# Editing a minibinder against a CMP/dCMP-type deaminase domain-containing protein

The starting design is an 84-residue minibinder that lays its first and third helices against its target, a CMP/dCMP-type deaminase domain-containing protein. None of these binders has been made or assayed, so every structure and outcome is a computed prediction.

Target sequence: MAAVIEFSRQNIRQETGGPFAAGIFEKESGRLVMLGVNRVMPLNCSSAHAEVMAISLAQQKLENFDLGAPGMPEHELVVNWRPCIMCLGALMWSGARHLTIAGSGPELEEITGFDEGFVPDDWQAQLALRSISVTDNMLTEKAVEVFYEFAKSGSHVYNARQGS

Starting design: MKYYLDEDFDLDGGELTEDEKEFLEDFKEAMEEAAPILKKNPKAYKEFKKKLDAFIDLLDKNPEKITMDQLFSLLNILNLEAFQ

Here is the predicted structure of the unmutated complex.
Amino acid sequence: MAAVIEFSRQNIRQETGGPFAAGIFEKESGRLVMLGVNRVMPLNCSSAHAEVMAISLAQQKLENFDLGAPGMPEHELVVNWRPCIMCLGALMWSGARHLTIAGSGPELEEITGFDEGFVPDDWQAQLALRSISVTDNMLTEKAVEVFYEFAKSGSHVYNARQGS
Amino acid sequence: MKYYLDEDFDLDGGELTEDEKEFLEDFKEAMEEAAPILKKNPKAYKEFKKKLDAFIDLLDKNPEKITMDQLFSLLNILNLEAFQ
Repeated sequence: MAAVIEFSRQNIRQETGGPFAAGIFEKESGRLVMLGVNRVMPLNCSSAHAEVMAISLAQQKLENFDLGAPGMPEHELVVNWRPCIMCLGALMWSGARHLTIAGSGPELEEITGFDEGFVPDDWQAQLALRSISVTDNMLTEKAVEVFYEFAKSGSHVYNARQGS
Repeated sequence: MKYYLDEDFDLDGGELTEDEKEFLEDFKEAMEEAAPILKKNPKAYKEFKKKLDAFIDLLDKNPEKITMDQLFSLLNILNLEAFQ
């Protein structure tokens, strides 16, 4: 988690995206498979969230769309905050068996103004139905510090629907 | 989950902790194994390999000089060029 949070901070300082980073790890060994960072603006791609980037690049590296395919180790998605509704969907189809987050509270939306979308109250139960377990509250204060740094930076918030 | 995840991660803070050294080795291996993703983009592949070789040499000879900028430059090539 600490490394993922630091990569999310670097995205602000490099002026390359929002305060988000994600990693795919082998759960048992802790071996890093791939890191993703937000690239919505540089790629002109609204789906280029850190989670989507980490999952997609890990699957390309392993040459398999299923991180839970036969013979694979268990994989974990580590993200600095609870994913938005889009990225929860990406996780459900990824084949990962575990999600680790620094927090899931209102701090991200309240501090940064990013729209997480329409996340159901039972989102953990929905992941559990698909055999995806969740570890929450890992280094929460450190992740929230990055959100305050983003807010002070004056960086662009890339929420959609800005012309209607 | 790796043991270094319970502590601060700060490459710019002076001497490397053992957990930070372990992460840098894991990162090196992940990037070495990821290089084939770029094989259909010869220009990005060349740039990635050049930066990766410099990172490996620095990790081998003087790991205290490694910065977050160097890690981020490698990730940036993969995150921008792998799907183009």

On binder helix 1, F23, F27 and A30 cover a hydrophobic patch formed by target A3, F7, L32 and L35, while E33 forms salt bridges with target R31 and K61. Helix 3 gathers M68, L71, F72 and L75 around target F7, and its N79 hydrogen-bonds to the target backbone at L35 and V37. Beyond that helix, binder F83 rests against target M53, S56, L57 and Q60.

Each mutant is built from and compared with the baseline, the best design so far.

## M68I/Q84A

What happens with a branched side chain at 68 and a shorter one at the C-terminus?

Prediction: M68I/Q84A ranks about level with the start, which remains the baseline. I68 meets target E6, F7 and Q10 just as methionine does, and Q84 has only a glancing contact with target L43 to lose.

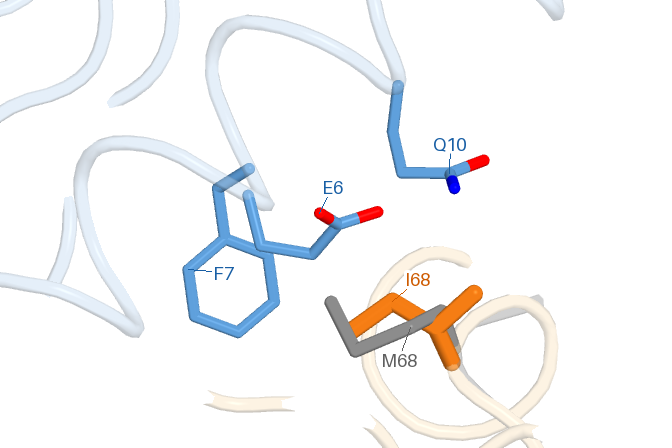
M68I beside target E6, F7 and Q10, with the old side chain gray, the new one orange and target residues blue. Only one of the repeated predictions is pictured each time, with dashes for its possible hydrogen bonds; the discussion ignores those that don't recur across predictions.

## A82G/F83L

How does the design respond to two smaller residues in its C-terminal loop?

Prediction: A82G/F83L ranks higher and becomes the baseline. L83 keeps target M53, S56 and L57 but lets go of Q60, while position 82 stays marginal. Elsewhere, binder Y3 gains contact with target F25 and a backbone hydrogen bond to M1. Leucine may fit better, or glycine may help the loop settle; their effects cannot be separated here.

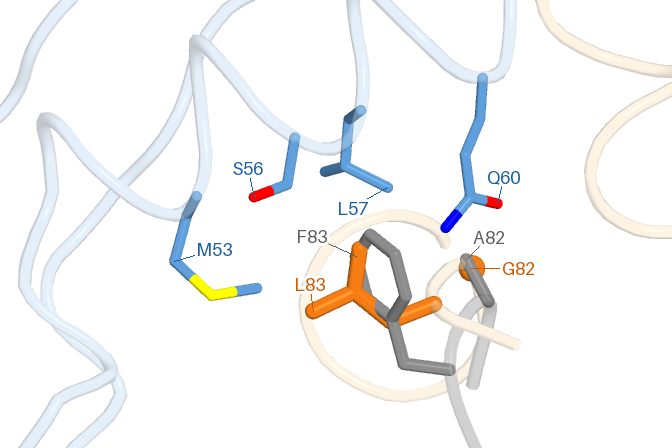
F83L and A82G near target M53, S56, L57 and Q60.

## Y3V/F23V/G82R

What if two aromatic residues become valine and position 82 becomes arginine?

Prediction: Y3V/F23V/G82R ranks lower. V3 loses tyrosine's contacts with target M1, F25, E76 and V78. V23 only grazes target A3, whereas phenylalanine covers A3, F7 and L32. R82 reaches target M53, S56 and L57, apparently without making up for the lost packing.

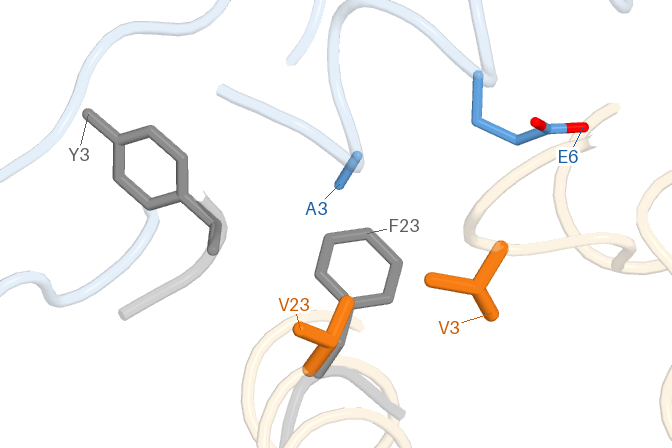
Y3V and F23V near target A3 and E6, with the old binder laid onto the new pose.

## D8S/K49M

Does it matter if two charged residues turn neutral?

Prediction: D8S/K49M leaves the ranking essentially unchanged and is not kept. S8 gives up the salt bridge to target K142, suggesting that this pairing contributes little. Position 49, on helix 2, has no lasting contact with the target either way.

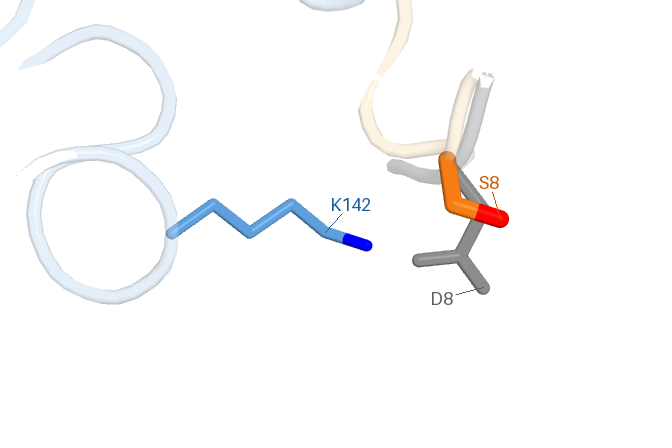
D8S beside target K142.

## E7I/A30R

What comes of isoleucine in the N-terminal loop and arginine on helix 1?

Prediction: E7I/A30R ranks far lower. Binder A30 sits against target L32, its backbone hydrogen-bonded to K61. R30 still touches L32 but brings positive charge close to target R31 and K61, so repulsion is a plausible cause. Position 7 remains peripheral, although binder Y3 and Y4 also lose contacts.

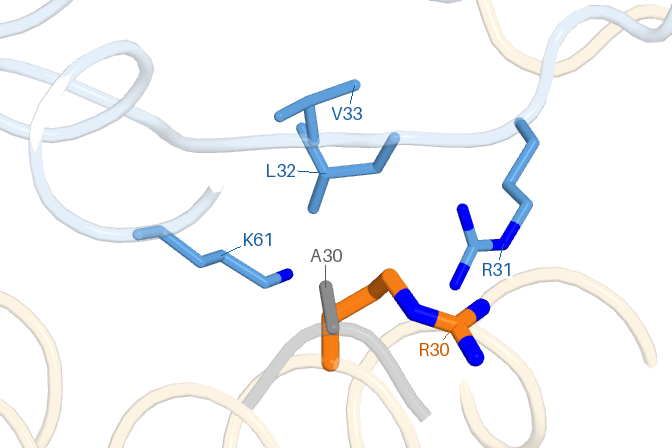
A30R among target R31, L32, V33 and K61.

## F23I/L71V/N79W

Suppose two hydrophobic residues shrink while an asparagine becomes tryptophan: what follows?

Prediction: F23I/L71V/N79W lands far lower than the baseline. I23 retains only target A3, and V71 no longer reaches target F7. W79 finds target L43, A48, M53 and L57 but forfeits asparagine's hydrogen bonds to the backbone of L35 and V37. Thinner packing and lost polar anchoring could both contribute.

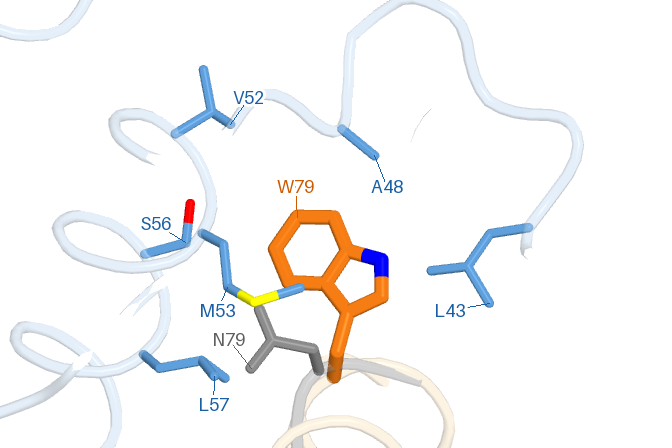
N79W with target L43, A48, M53 and L57, the old binder superimposed on the new pose.

## D26F/A30Q

How do phenylalanine and glutamine fare on neighboring turns of helix 1?

Prediction: D26F/A30Q ranks lower. F26 leans on target R31, and Q30 touches target L32 and V33 while hydrogen-bonding to K61 and the L32 backbone. However, binder E33 loses its salt bridge to target K61. With both arginine and glutamine appearing in lower-ranked mutants, position 30 may prefer a small residue.

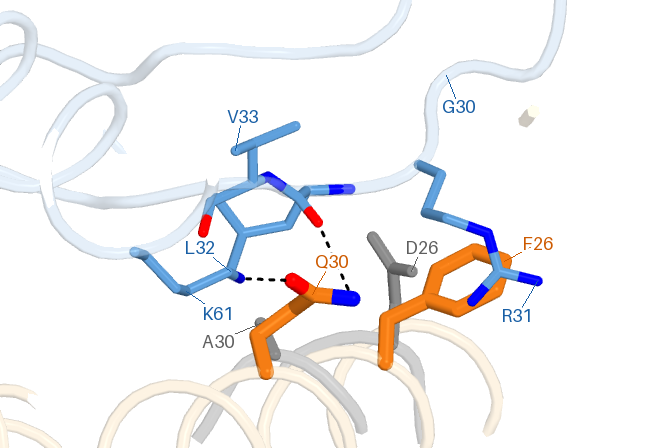
A30Q and D26F against target G30, R31, L32, V33 and K61.

## Y3P/L16H

What do proline and histidine do in the N-terminal loop?

Prediction: With Y3P/L16H the rank is about the same, and the baseline stands. P3 drops all of tyrosine's target contacts, and neither residue at 16 engages steadily. Binder Y3 therefore looks dispensable, which shifts suspicion for the Y3V/F23V/G82R result toward its other edits.

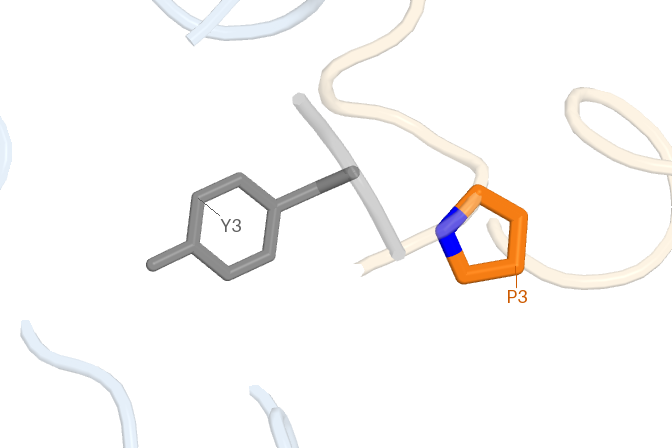
Y3P with the old binder laid onto the new pose and no target residue near enough to draw.

## A34R/N76L

Where does the design rank with arginine at 34 and leucine at 76?

Prediction: A34R/N76L comes out far lower. R34 presses against target M34, Q60 and K61, where alanine makes little contact, and binder A30 and E33 lose their respective bonds to target K61 and R31. L76 touches target T16 and R39 but cannot replace asparagine's hydrogen bond to R39. Either polar disruption may be responsible.

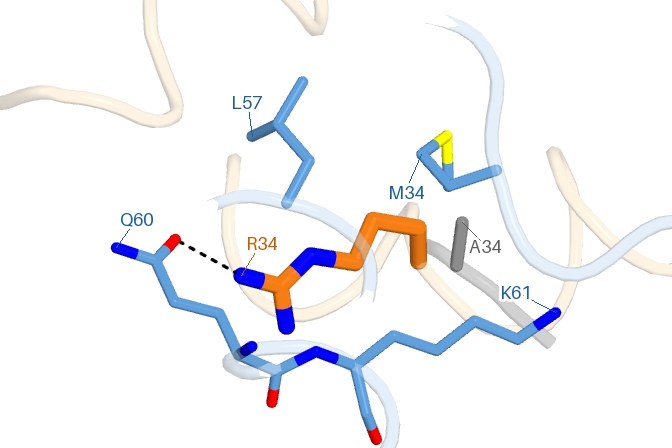
A34R beside target M34, L57, Q60 and K61.

## D26Y/F72L

What if helix 1 gains an aromatic ring and helix 3 gives one up?

Prediction: D26Y/F72L roughly ties with the baseline and is set aside. Y26 lies against target G30 and R31, while L72 keeps target Q14 but releases Q10 and N11. The ring at 72 may be unnecessary on this polar surface, or the two edits may offset each other.

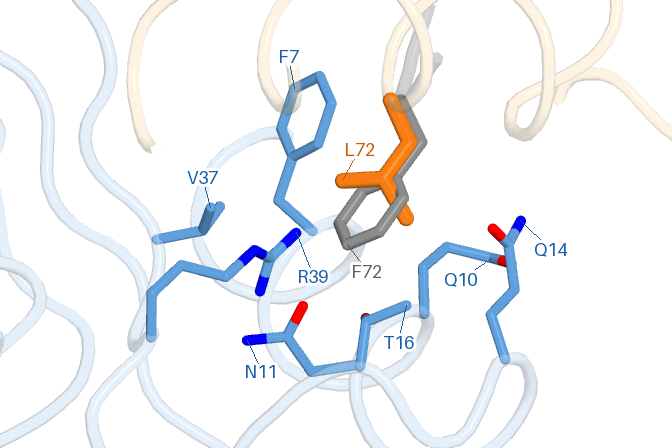
F72L near target F7, Q10, N11 and Q14.

## F27W/A34E

How does helix 1 respond to a larger ring and an added negative charge?

Prediction: The rank is lower for F27W/A34E. W27 adds target L32 to its contacts with F7 and L35, and E34 forms a salt bridge with target K61. These gains do not explain the outcome. Binder A30 and I37 both lose hold of target K61, so a long residue at 34, of either charge, may disturb its neighbors.

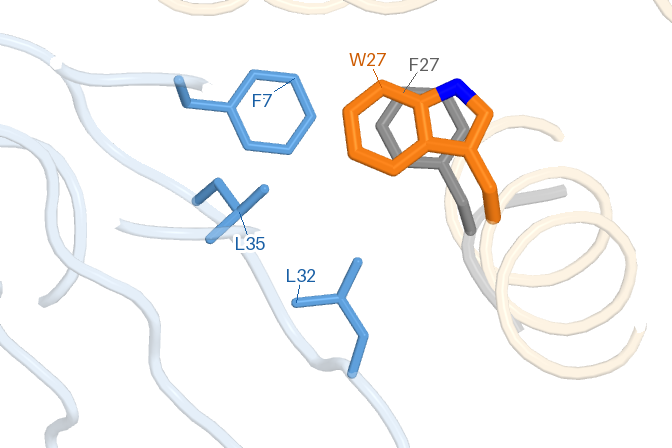
F27W against target F7, L32 and L35.

## F27A/G82A

What is the effect of alanine at both 27 and 82?

Prediction: F27A/G82A ranks lower. A27 withdraws from target F7 and L35 and merely brushes L32, while position 82 skims target L57 and Q60 as before. Removing the ring from the hydrophobic patch seems the likelier cause.

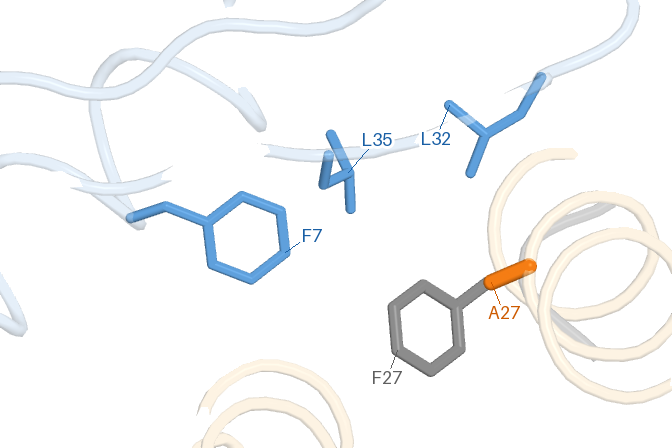
F27A with target F7, L32 and L35.

## E7K/L80M/G82A

Does the ranking move with a charge reversal at 7, methionine at 80 and alanine at 82?

Prediction: E7K/L80M/G82A holds about level, so the baseline stays. M80 adds target P42 to leucine's contacts with R39 and L43, while positions 7 and 82 hardly engage. Alanine at 82 appears tolerated, supporting the inference that F27A drives the previous drop.

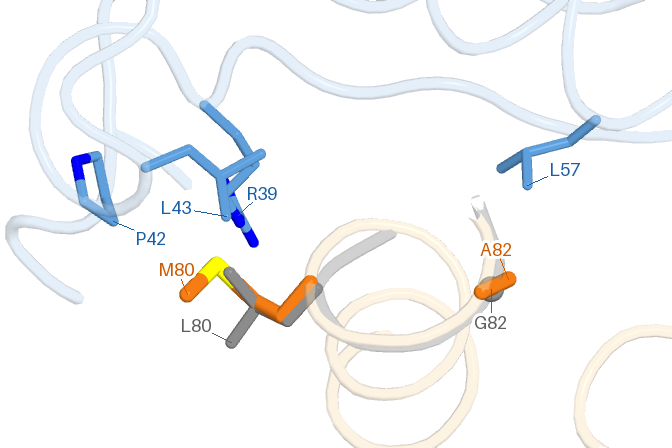
L80M and G82A near target R39, P42, L43 and L57.

## Y3K/D8E/L83M

What results from lysine, glutamate and methionine in the terminal loops?

Prediction: Y3K/D8E/L83M makes no clear difference and is not carried forward. K3 leaves the target, again suggesting that tyrosine is optional. E8 preserves the salt bridge to target K142. M83 trades target M53 for Q60 while keeping S56 and L57, consistent with one sizable hydrophobic residue standing in for another.

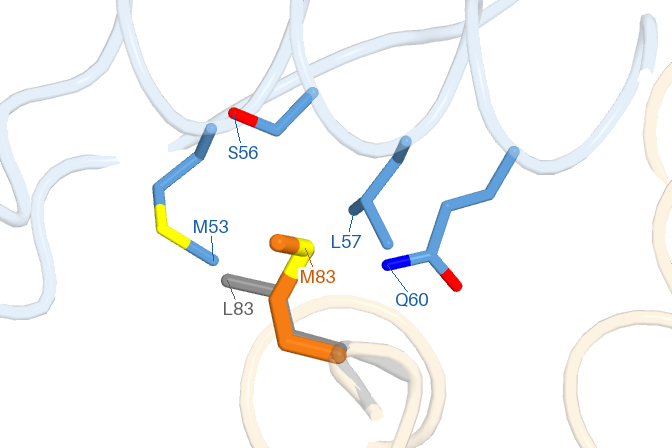
L83M beside target M53, S56, L57 and Q60.

## I37L/L80M

How do two conservative hydrophobic swaps play out?

Prediction: I37L/L80M ranks higher, and both edits enter the baseline. L37 contacts target Q60 as well as K61, and M80 again reaches target P42. Binder Q84 gains a backbone hydrogen bond to target Q60, though A30 loses its bond to target K61. L80M has already appeared in a level mutant, so the gain may come from I37L or from the pairing.

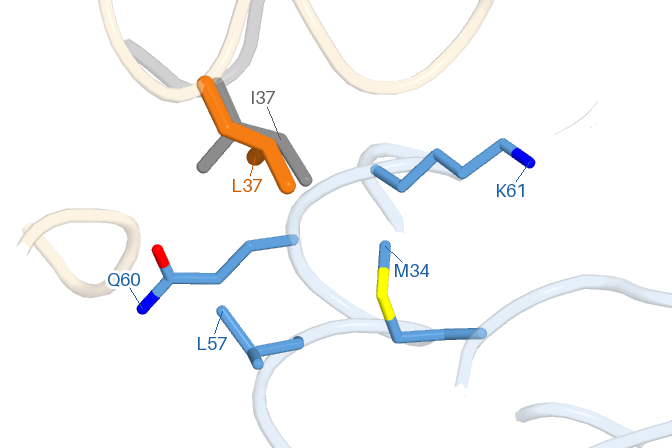
I37L near target M34, L57, Q60 and K61.

## D6M/D8S/L74I

What happens when two loop aspartates are replaced and leucine 74 becomes isoleucine?

Prediction: D6M/D8S/L74I takes over as the baseline, ranking higher. M6 settles against target A2, whereas aspartate only grazes L139. S8 gives up the salt bridge to target K142, and position 74 stays off the interface. Binder A30 regains its bond to target K61. The new nonpolar contact is a plausible contributor, but M6 is never tested alone.

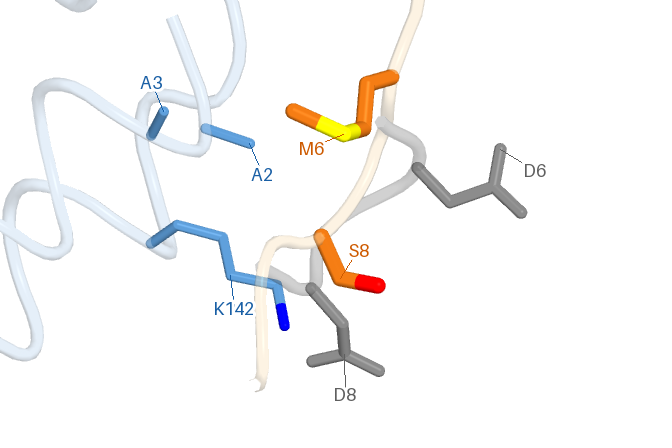
D6M and D8S near target A2, A3 and K142, with the old binder overlaid on the new pose.

## Y4R/M68A/L83A

What about arginine at 4, together with alanines at 68 and 83?

Prediction: Y4R/M68A/L83A places lower. R4 loses tyrosine's contact with target M138, A68 touches target E6 and Q10 but no longer F7, and A83 keeps only target L57. Hydrophobic contact thins at all three sites, so no single edit can be blamed.

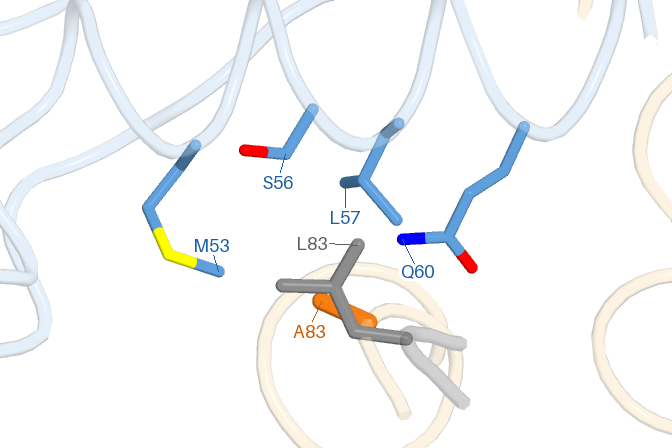
L83A with target M53, S56, L57 and Q60.

## F23L/G82N

How does the design fare with leucine at 23 and asparagine at 82?

Prediction: F23L/G82N ranks far lower. L23 loses target F7 and L32 and scarcely reaches A3, while N82 only brushes target L57. Valine, isoleucine and leucine at 23 all accompany lower ranks. Each comes with other edits, but together they suggest that this patch needs phenylalanine's reach.

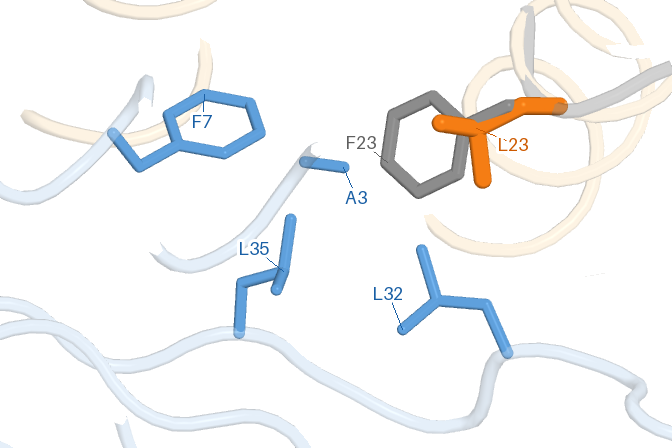
F23L beside target A3, F7, L32 and L35.

## What this target wants from a binder

The best design overall carries D6M/D8S/I37L/L74I/L80M/A82G/F83L. It ranks far higher than the start, and its interface is predicted with confidence.

Final design: MKYYLMESFDLDGGELTEDEKEFLEDFKEAMEEAAPLLKKNPKAYKEFKKKLDAFIDLLDKNPEKITMDQLFSILNILNMEGLQ

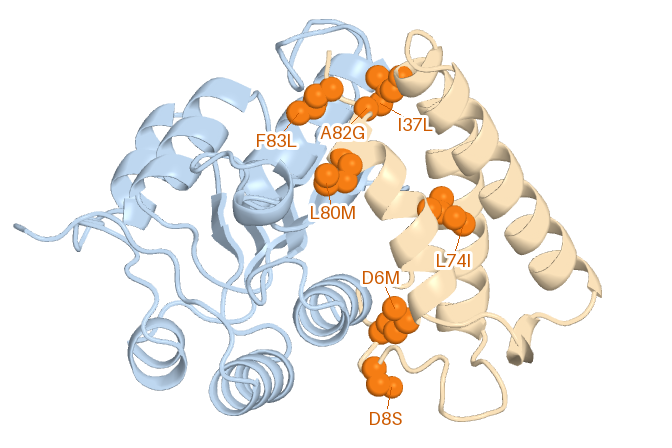
The final complex, with the target pale blue, the binder pale orange and side chains that differ from the start as orange spheres.

The predictions favor a well-covered hydrophobic patch around target F7, L32 and L35. Binder F23 and F27 appear to carry it, supported by M68, L71 and L75. Mutants with smaller residues at either phenylalanine rank lower, as does the one with tryptophan at 27.

Around that patch, the favored designs keep binder N79 hydrogen-bonded to the target backbone, N76 bonded to target R39, and E33 paired with target R31 and K61. They also keep alanine at binder positions 30 and 34. Longer side chains there, especially arginine beside the target's positive charges, seem best avoided even when they add contacts.

At the edges, the predictions favor medium-sized hydrophobic residues: binder M6 by target A2, L37 by target Q60 and K61, M80 by target P42 and L43, and L83 by target M53 and L57. These arrive in combinations, so their individual worth is uncertain. The tyrosine at binder position 3 and the salt bridge from position 8 appear optional for predicted binding.